Interviewer: The target is the ferric uptake regulation protein from Pseudomonadota.

Target sequence: MPKTNVITPFKKASHAHQQCSDAALSVAEDTCNSRGVRLTKLRRRVLELVWSSHEPVKAYDILDILRDEHSGSAPPTVYRALEFLQEEGMVHKIESLNAYVGCGAPDHNYASQFLICQSCGAVAEMNDTEIRNLIANKAAGMGFKIDKEIIEVKGICSQCSDKPG

Starting binder: SYEFFKKFGGDEDEVIELYNRARELIDQIKEARRNGASEAEIHELEWNYDVVMLDLYSIFKKHGRLAEYNAIDDEYEEVVEEQ

The two are predicted to dock like this:
Amino acid sequence: MPKTNVITPFKKASHAHQQCSDAALSVAEDTCNSRGVRLTKLRRRVLELVWSSHEPVKAYDILDILRDEHSGSAPPTVYRALEFLQEEGMVHKIESLNAYVGCGAPDHNYASQFLICQSCGAVAEMNDTEIRNLIANKAAGMGFKIDKEIIEVKGICSQCSDKPG
Amino acid sequence: SYEFFKKFGGDEDEVIELYNRARELIDQIKEARRNGASEAEIHELEWNYDVVMLDLYSIFKKHGRLAEYNAIDDEYEEVVEEQ
């Protein structure tokens, strides 16, 4: 579905968040099965925790929850699970926040653009080919070979800009 | 075999230790099921196995040897996937 510029829009407060989380986990299970990799209980649990919040989730928040469930949990466990999930395209790291969001389109292997609301912390994901192509063309004109692309834009979402204060 | 664990760029001792821990956990899961251990006890052992396998995955991936990791993971899939 890489023809539009919006992968994950900003969510409304009345959004049925559990349904989005359940759908994302089902897609992740199907994707792992088709690739011949295992979405183990640990990896699935970390993905659940990333999807459990409307806001980007920090690794230490995940660790705190896992320690309540499995007292021996350690920081490397969480980071290695997140590394797996990033590699498989199931989560994105928001570099400017040092936090993670679920990927709305796990089958896509694109550099995405993120819009981050500074008021409520909500994140929207875009896959705008015009932006990606413009950067690629400008870089090529300079003889620059792109290795990694991170596009994060901070602003105010429509819900927050409509609020009376 | 120990030849399997060669050429990990200095990670060889860690790979061997993690592999042995994974095998020990598999044996513990099998014994716990034979002895009728609670679901909570079995789930904790399975979780610990997942932690070890995640550490192995990371090292095998670092060295470009995921096919060998998948072979290890497949060997014990039946034990840890049973409900």

Designer: Every structure here is computed, and each change's effect is inferred from the predicted interface rather than measured.

Interviewer: What does p.Trp47Ser do to the starting binder, our first parent?

Designer: It is predicted to impair binding. Trp47, on the binder's second helix, lies against the target's Leu42, Arg45, Leu66 and His70. Serine is probably too small to cover that patch, and the mutant cannot be placed reliably. The parent stays.

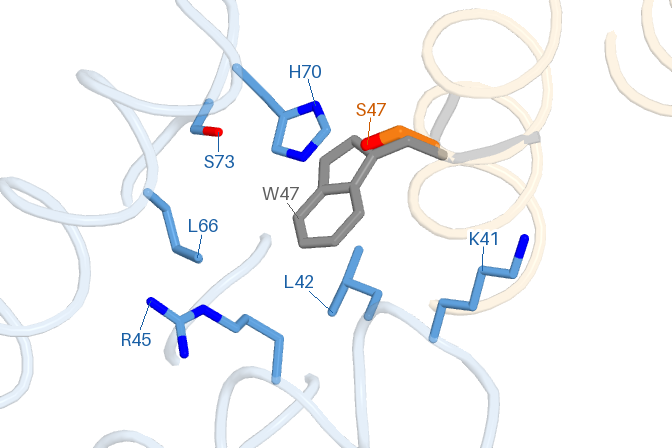
The p.Trp47Ser mutant on the parent's pose, with the old side chain gray, the new one orange, and target residues including Leu42, Arg45, Leu66 and His70 blue. Throughout, dashed lines are the polar contacts of just the one model drawn; the text follows the consensus of the predictions, so the two can differ.

Interviewer: And p.His43Asp/p.Glu77Leu?

Designer: The modelled interface improves greatly, and this becomes the parent. On helix two, His43 only grazes target Lys41, whereas Asp43 forms a salt bridge with it. On helix three, Leu77 rests against target Arg38, as the glutamate does. Binder Asp50 gains bonds to the target's Arg38 and Lys41 backbone, and binder Trp47 to target Ser73, though binder Ser58 and Lys61 lose some packing. Neither change can take the credit alone.

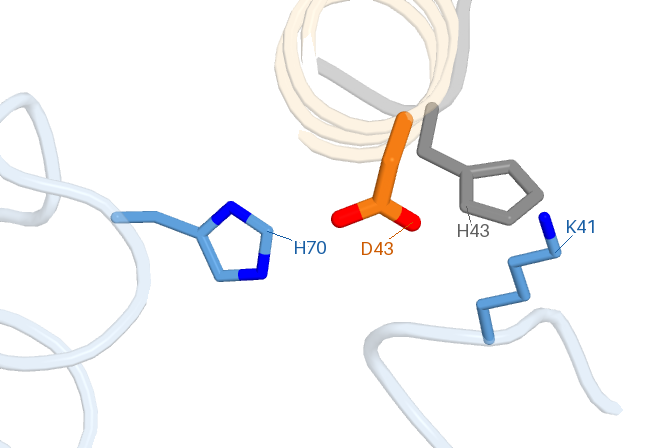
The p.His43Asp change beside target Lys41 and His70.

Interviewer: What about p.Leu54Phe?

Designer: Predicted binding is much weaker. Leu54, on the binder's second helix, fits among the target's Leu42, Arg43, Arg80 and Ala81. With phenylalanine, no dependable arrangement emerges, suggesting that a broad, rigid ring suits this space poorly.

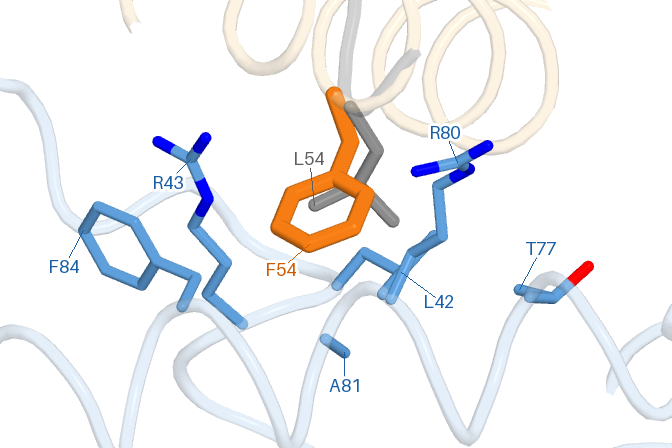
The p.Leu54Phe mutant on the parent's pose, near target Leu42, Arg43, Arg80 and Ala81.

Interviewer: How does p.Tyr57Asn fare?

Designer: The modelled interface deteriorates sharply. Binder Tyr57, further along helix two, leans on target Phe84 and hydrogen-bonds to target Glu88. Asparagine keeps neither contact and only brushes target Arg43, while binder Leu54 loses part of its packing. The ring's reach and surface probably matter here.

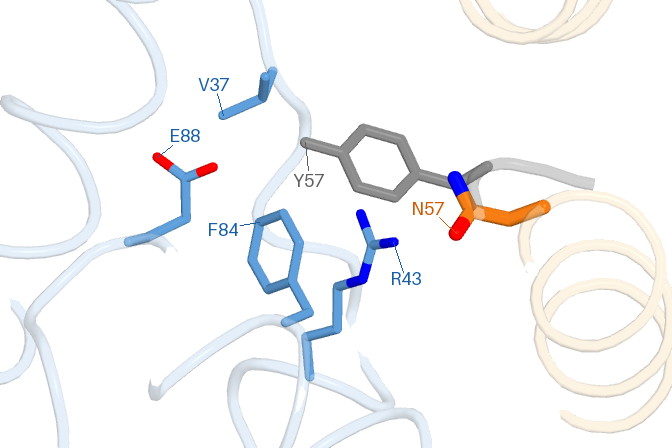
The p.Tyr57Asn change with target Arg43, Phe84 and Glu88.

Interviewer: What happens with p.Glu46Gln/p.Tyr49Phe?

Designer: Together they are predicted to impair binding severely. Both sit on helix two. Position 46 trades its salt bridge with target Lys41 for a hydrogen bond, while either ring at 49 hardly reaches target Arg38. Binder Asp50 and Tyr76 also lose their hold on that arginine. Removing a charge may contribute, but the effects cannot be separated.

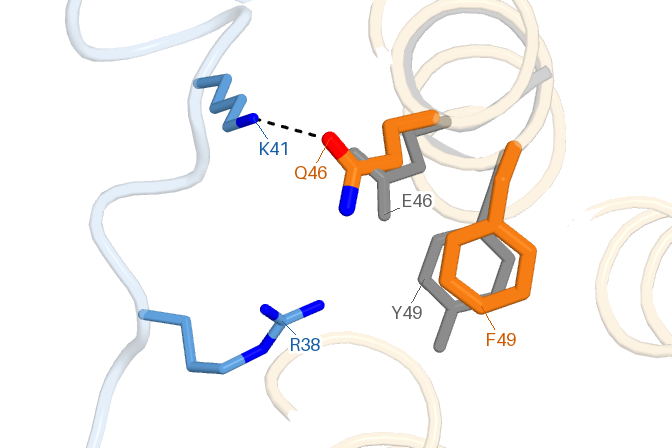
The p.Glu46Gln/p.Tyr49Phe changes with target Arg38 and Lys41.

Interviewer: And p.Asp55Lys/p.Asp73Leu?

Designer: Predicted binding is far weaker, and the binder's placement becomes uncertain. In the parent, Asp55 on helix two pairs with target Arg80, and Asp73 on helix three with target Arg38. Reversing one charge and removing the other plausibly spoils the match to this positive surface.

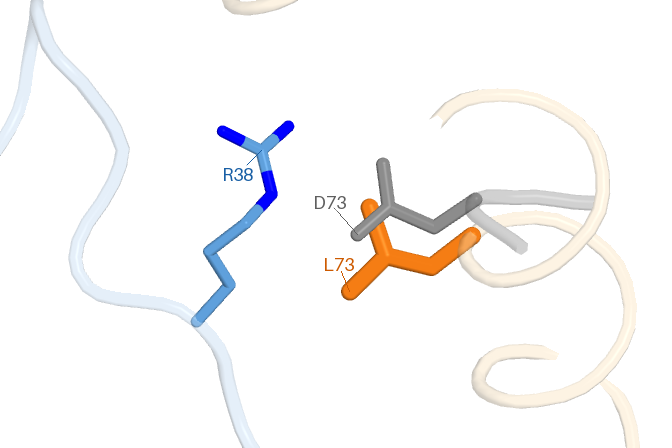
The p.Asp73Leu change on the parent's pose, beside target Arg38.

Interviewer: What does p.Glu44Gln do?

Designer: The modelled interface is about as good as before, so the parent stays. Glu44, on helix two, hydrogen-bonds to target His70. Glutamine lies against that histidine and bonds to target Ser71, while binder Asp43 picks up a bond to the histidine. The charge at 44 appears dispensable.

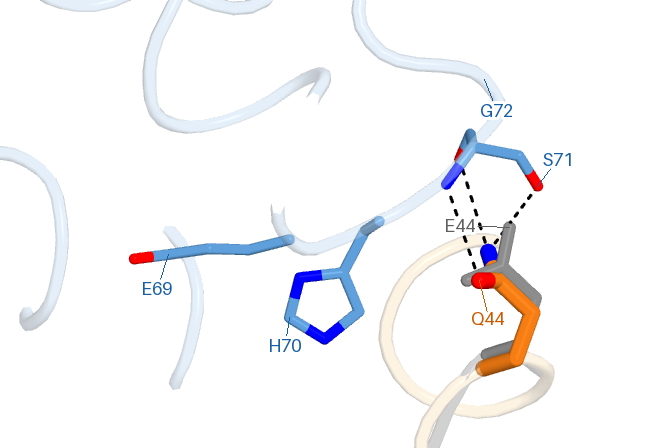
The p.Glu44Gln change near target His70 and Ser71.

Interviewer: How about p.Tyr76Phe?

Designer: It is predicted to impair binding greatly. Tyr76, on the binder's third helix, lies against target Arg38, but phenylalanine makes no lasting target contact. The bridge from binder Asp50 to that arginine also goes, as does the bond from binder Trp47 to target Ser73. Only a hydroxyl is removed, so it may help position the ring, though the contacts do not show how.

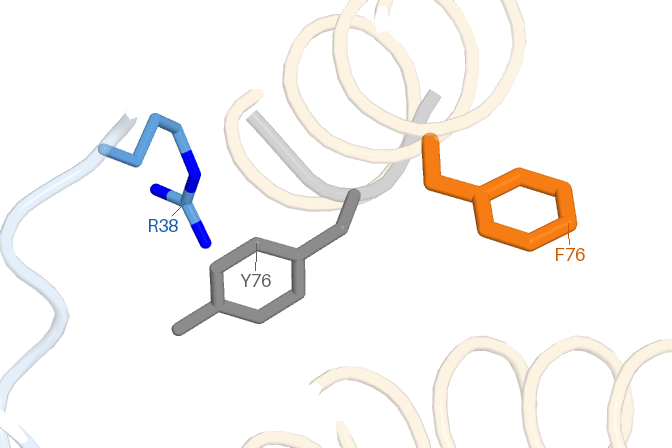
The p.Tyr76Phe change beside target Arg38.

Interviewer: And p.Arg23Leu/p.Leu54Met?

Designer: Predicted binding is essentially unchanged, and neither change is kept. Position 23, on helix one, has no stable target contact either way. Met54 keeps the target's Leu42, Arg80 and Ala81 and exchanges its Arg43 for Thr77, so a flexible chain seems acceptable. Binder Asp50 and Tyr76 let go of target Arg38 here too, so those losses alone may not explain the earlier declines.

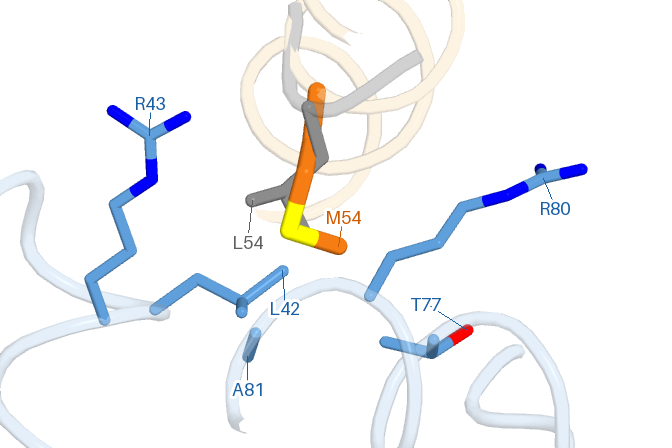
The p.Leu54Met change among target Leu42, Arg43, Thr77, Arg80 and Ala81.

Interviewer: What comes of p.Asp43Phe/p.Leu77Glu?

Designer: The modelled interface deteriorates markedly. Binder Phe43 gives up the bridge to target Lys41 and meets target His70 instead. Binder Glu77 adds a salt bridge to target Arg38, yet the bonds that binder Trp47 and Asp50 gained with the present parent disappear. A new charge pair evidently does not guarantee a better interface.

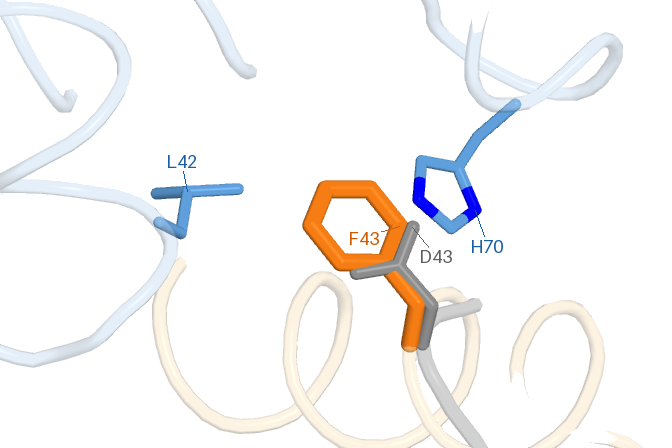
The p.Asp43Phe change near target Leu42 and His70, with the parent laid onto the mutant's pose.

Interviewer: What about p.Glu46Asp?

Designer: It makes little difference to predicted binding, and the parent keeps Glu46. The shorter acid still pairs with target Lys41, which fits the idea that charge matters more than length here.

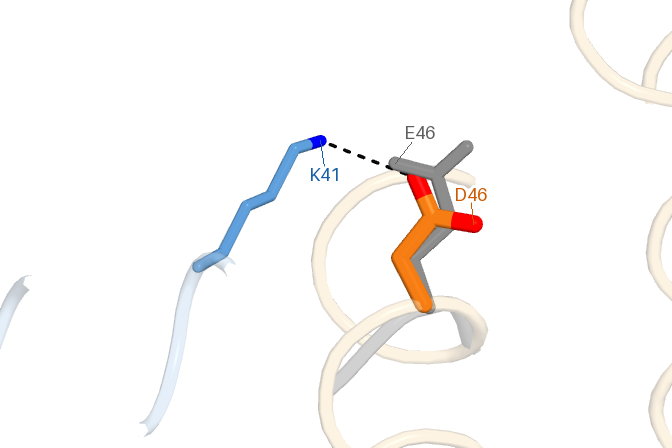
The p.Glu46Asp change beside target Lys41.

Interviewer: And p.Asp50Asn?

Designer: Predicted binding is weaker. Asp50, on the binder's second helix, bridges to target Arg38 and hydrogen-bonds to the backbone of target Lys41 and Leu42. Asparagine still sits against target Thr40 and Leu42 but loses those polar links, although binder Glu81 now pairs with the arginine. A carboxylate probably serves better because both its oxygens accept hydrogen bonds.

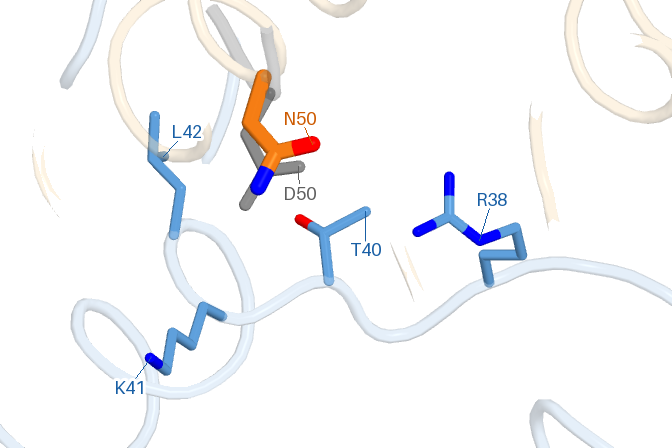
The p.Asp50Asn change with target Arg38, Thr40, Lys41 and Leu42.

Interviewer: How does p.Trp47Asn/p.Asp73Trp fare?

Designer: The pair is predicted to impair binding heavily, leaving no trustworthy picture of the complex. It removes both the binder's large ring against target Leu42 and Leu66 and an acid paired with target Arg38. That agrees with the serine result at 47, though the change at 73 may contribute.

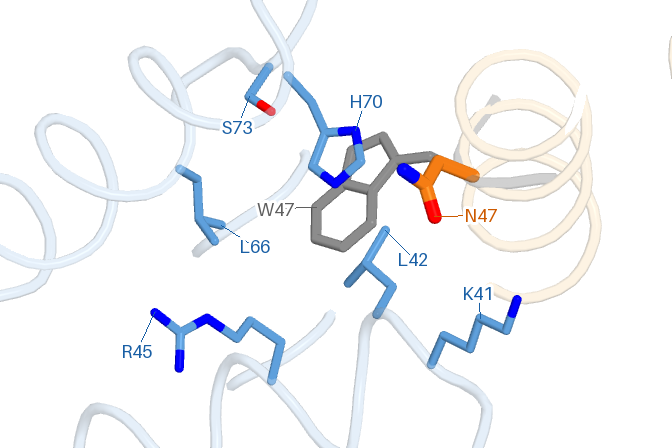
The p.Trp47Asn change on the parent's pose, near target Leu42, Arg45, Leu66 and His70.

Interviewer: What does p.Leu54Glu do?

Designer: It is predicted to improve binding, and this mutant becomes the parent. Like leucine, Glu54 lies against the target's Leu42, Arg43 and Arg80, and it adds a salt bridge to that Arg43 while giving up target Ala81. Binder Val51 shifts from target Leu42 to Thr77. Glutamate probably fits because its carbon stem packs while its tip meets a positive charge.

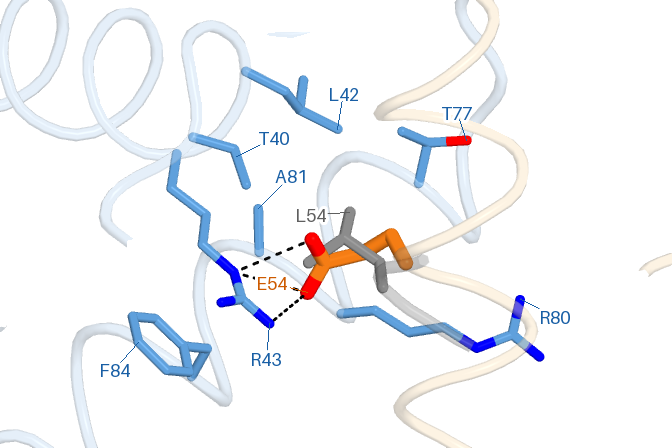
The p.Leu54Glu change among target Leu42, Arg43, Arg80 and Ala81.

Interviewer: And p.Asp50Val/p.Glu54Tyr?

Designer: The modelled interface deteriorates badly, with no convincing placement for the binder. Valine cannot reproduce the polar bonds of binder Asp50, and tyrosine replaces the partner of target Arg43 with a bulky ring. Either could be responsible.

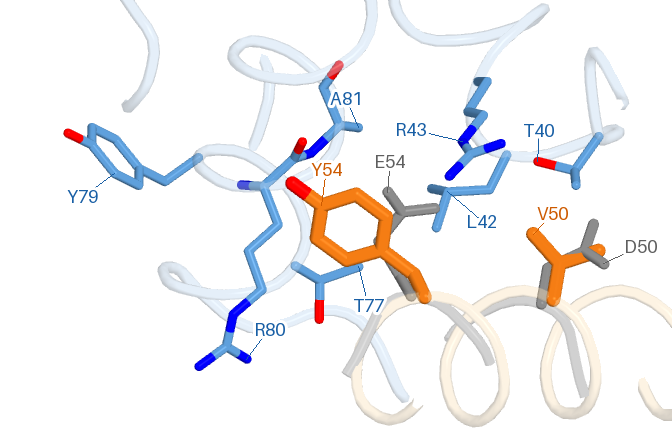
The p.Asp50Val/p.Glu54Tyr mutant on the parent's pose, near target Thr40, Leu42, Arg43 and Arg80.

Interviewer: What about p.Glu54His?

Designer: Predicted binding is much weaker. Histidine replaces the salt bridge to target Arg43 with a hydrogen bond and settles against the target's Arg80, Ala81 and Phe84. Both it and binder Asp50 lose contact with target Leu42. As with phenylalanine, a ring seems ill suited to this position.

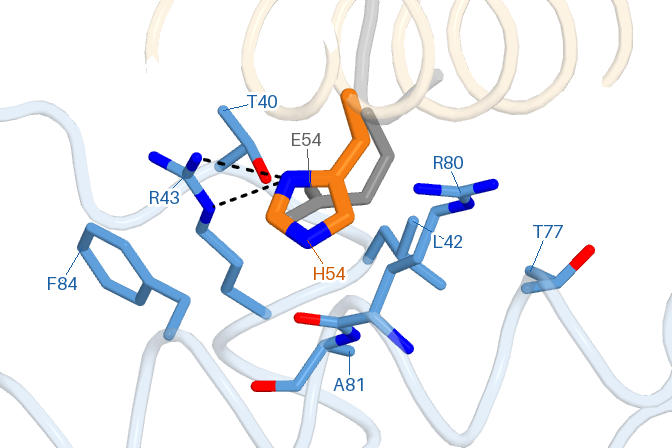
The p.Glu54His change with target Arg43, Arg80, Ala81 and Phe84.

Interviewer: What happens with p.Ser58Arg/p.Lys61Met?

Designer: Predicted binding holds roughly level, so the parent stays. Late in helix two, Ser58 scarcely reaches target Arg80, whereas Arg58 bridges to target Glu83 and Glu87. Binder Met61 loses the lysine's bridge to that same Glu87. The gain and loss may cancel.

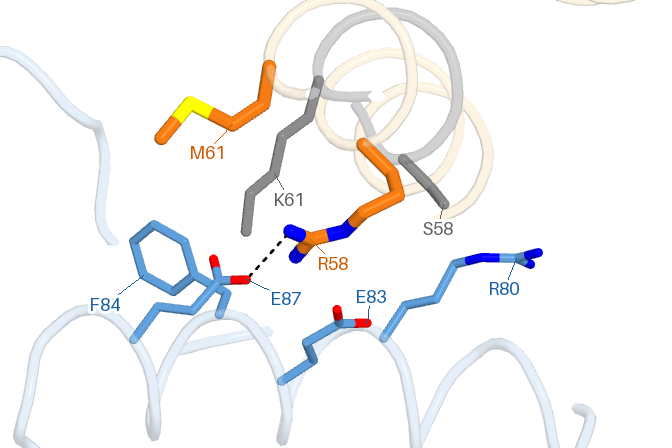
The p.Ser58Arg/p.Lys61Met changes near target Arg80, Glu83 and Glu87.

Interviewer: And p.Asp43Lys/p.Asp55Glu?

Designer: The modelled interface is about equally good, and neither change is kept. Binder Lys43 has no lasting target contact, and binder Glu55 touches target Arg80 without the former salt bridge. So the bridge from binder Asp43 to target Lys41 seems dispensable here, hinting that binder Leu77 mattered in the earlier gain, though no mutant isolates it.

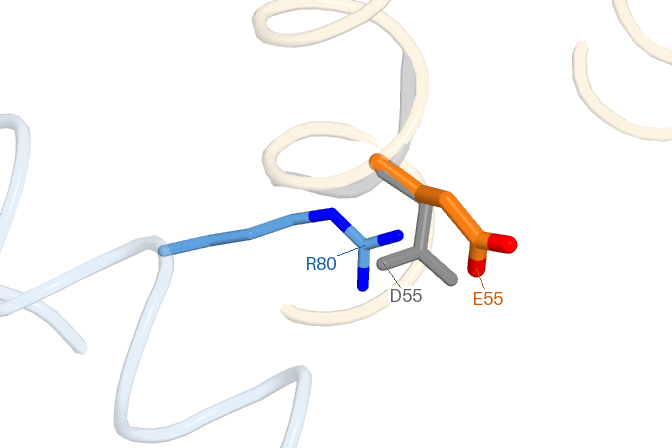
The p.Asp55Glu change beside target Arg80.

Interviewer: Which design is best overall?

Designer: The one carrying p.His43Asp/p.Leu54Glu/p.Glu77Leu, whose predicted binding is far stronger than the starting binder's.

Its sequence: SYEFFKKFGGDEDEVIELYNRARELIDQIKEARRNGASEAEIDELEWNYDVVMEDLYSIFKKHGRLAEYNAIDDEYLEVVEEQ

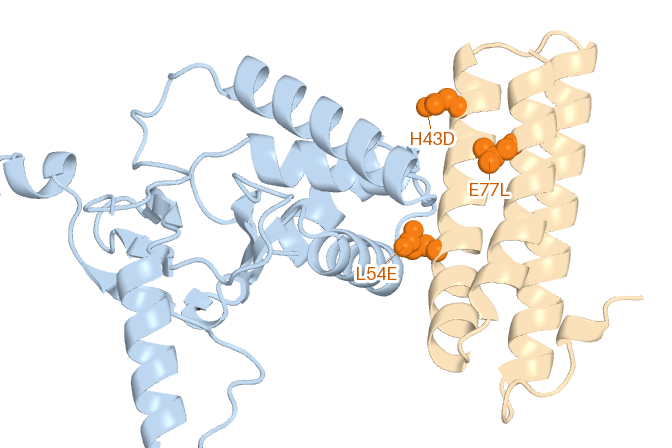
The whole final complex, with the target pale blue, the binder pale orange and side chains that differ from the start as orange spheres.

Interviewer: What does this target want from a binder?

Designer: The predictions favor an acidic helix with well-placed aromatic anchors. On the binder's second helix, that means tryptophan at 47 for the patch around target Leu42 and Leu66, aspartate at 50 for the target's Arg38 and nearby backbone, glutamate at 54 for target Arg43, and tyrosine at 57 for target Phe84. Either acid serves at 46, facing target Lys41. On helix three, binder Tyr76, Asp73 and Leu77 gather around target Arg38, though the evidence for the latter two comes only from paired changes.

Binder positions 43, 44, 55, 58 and 61 tolerate some substitutions. The predictions argue against small polar replacements for binder Trp47 or Tyr57, removing the hydroxyl at 76, neutralizing the acid at 50, and putting a ring at 54.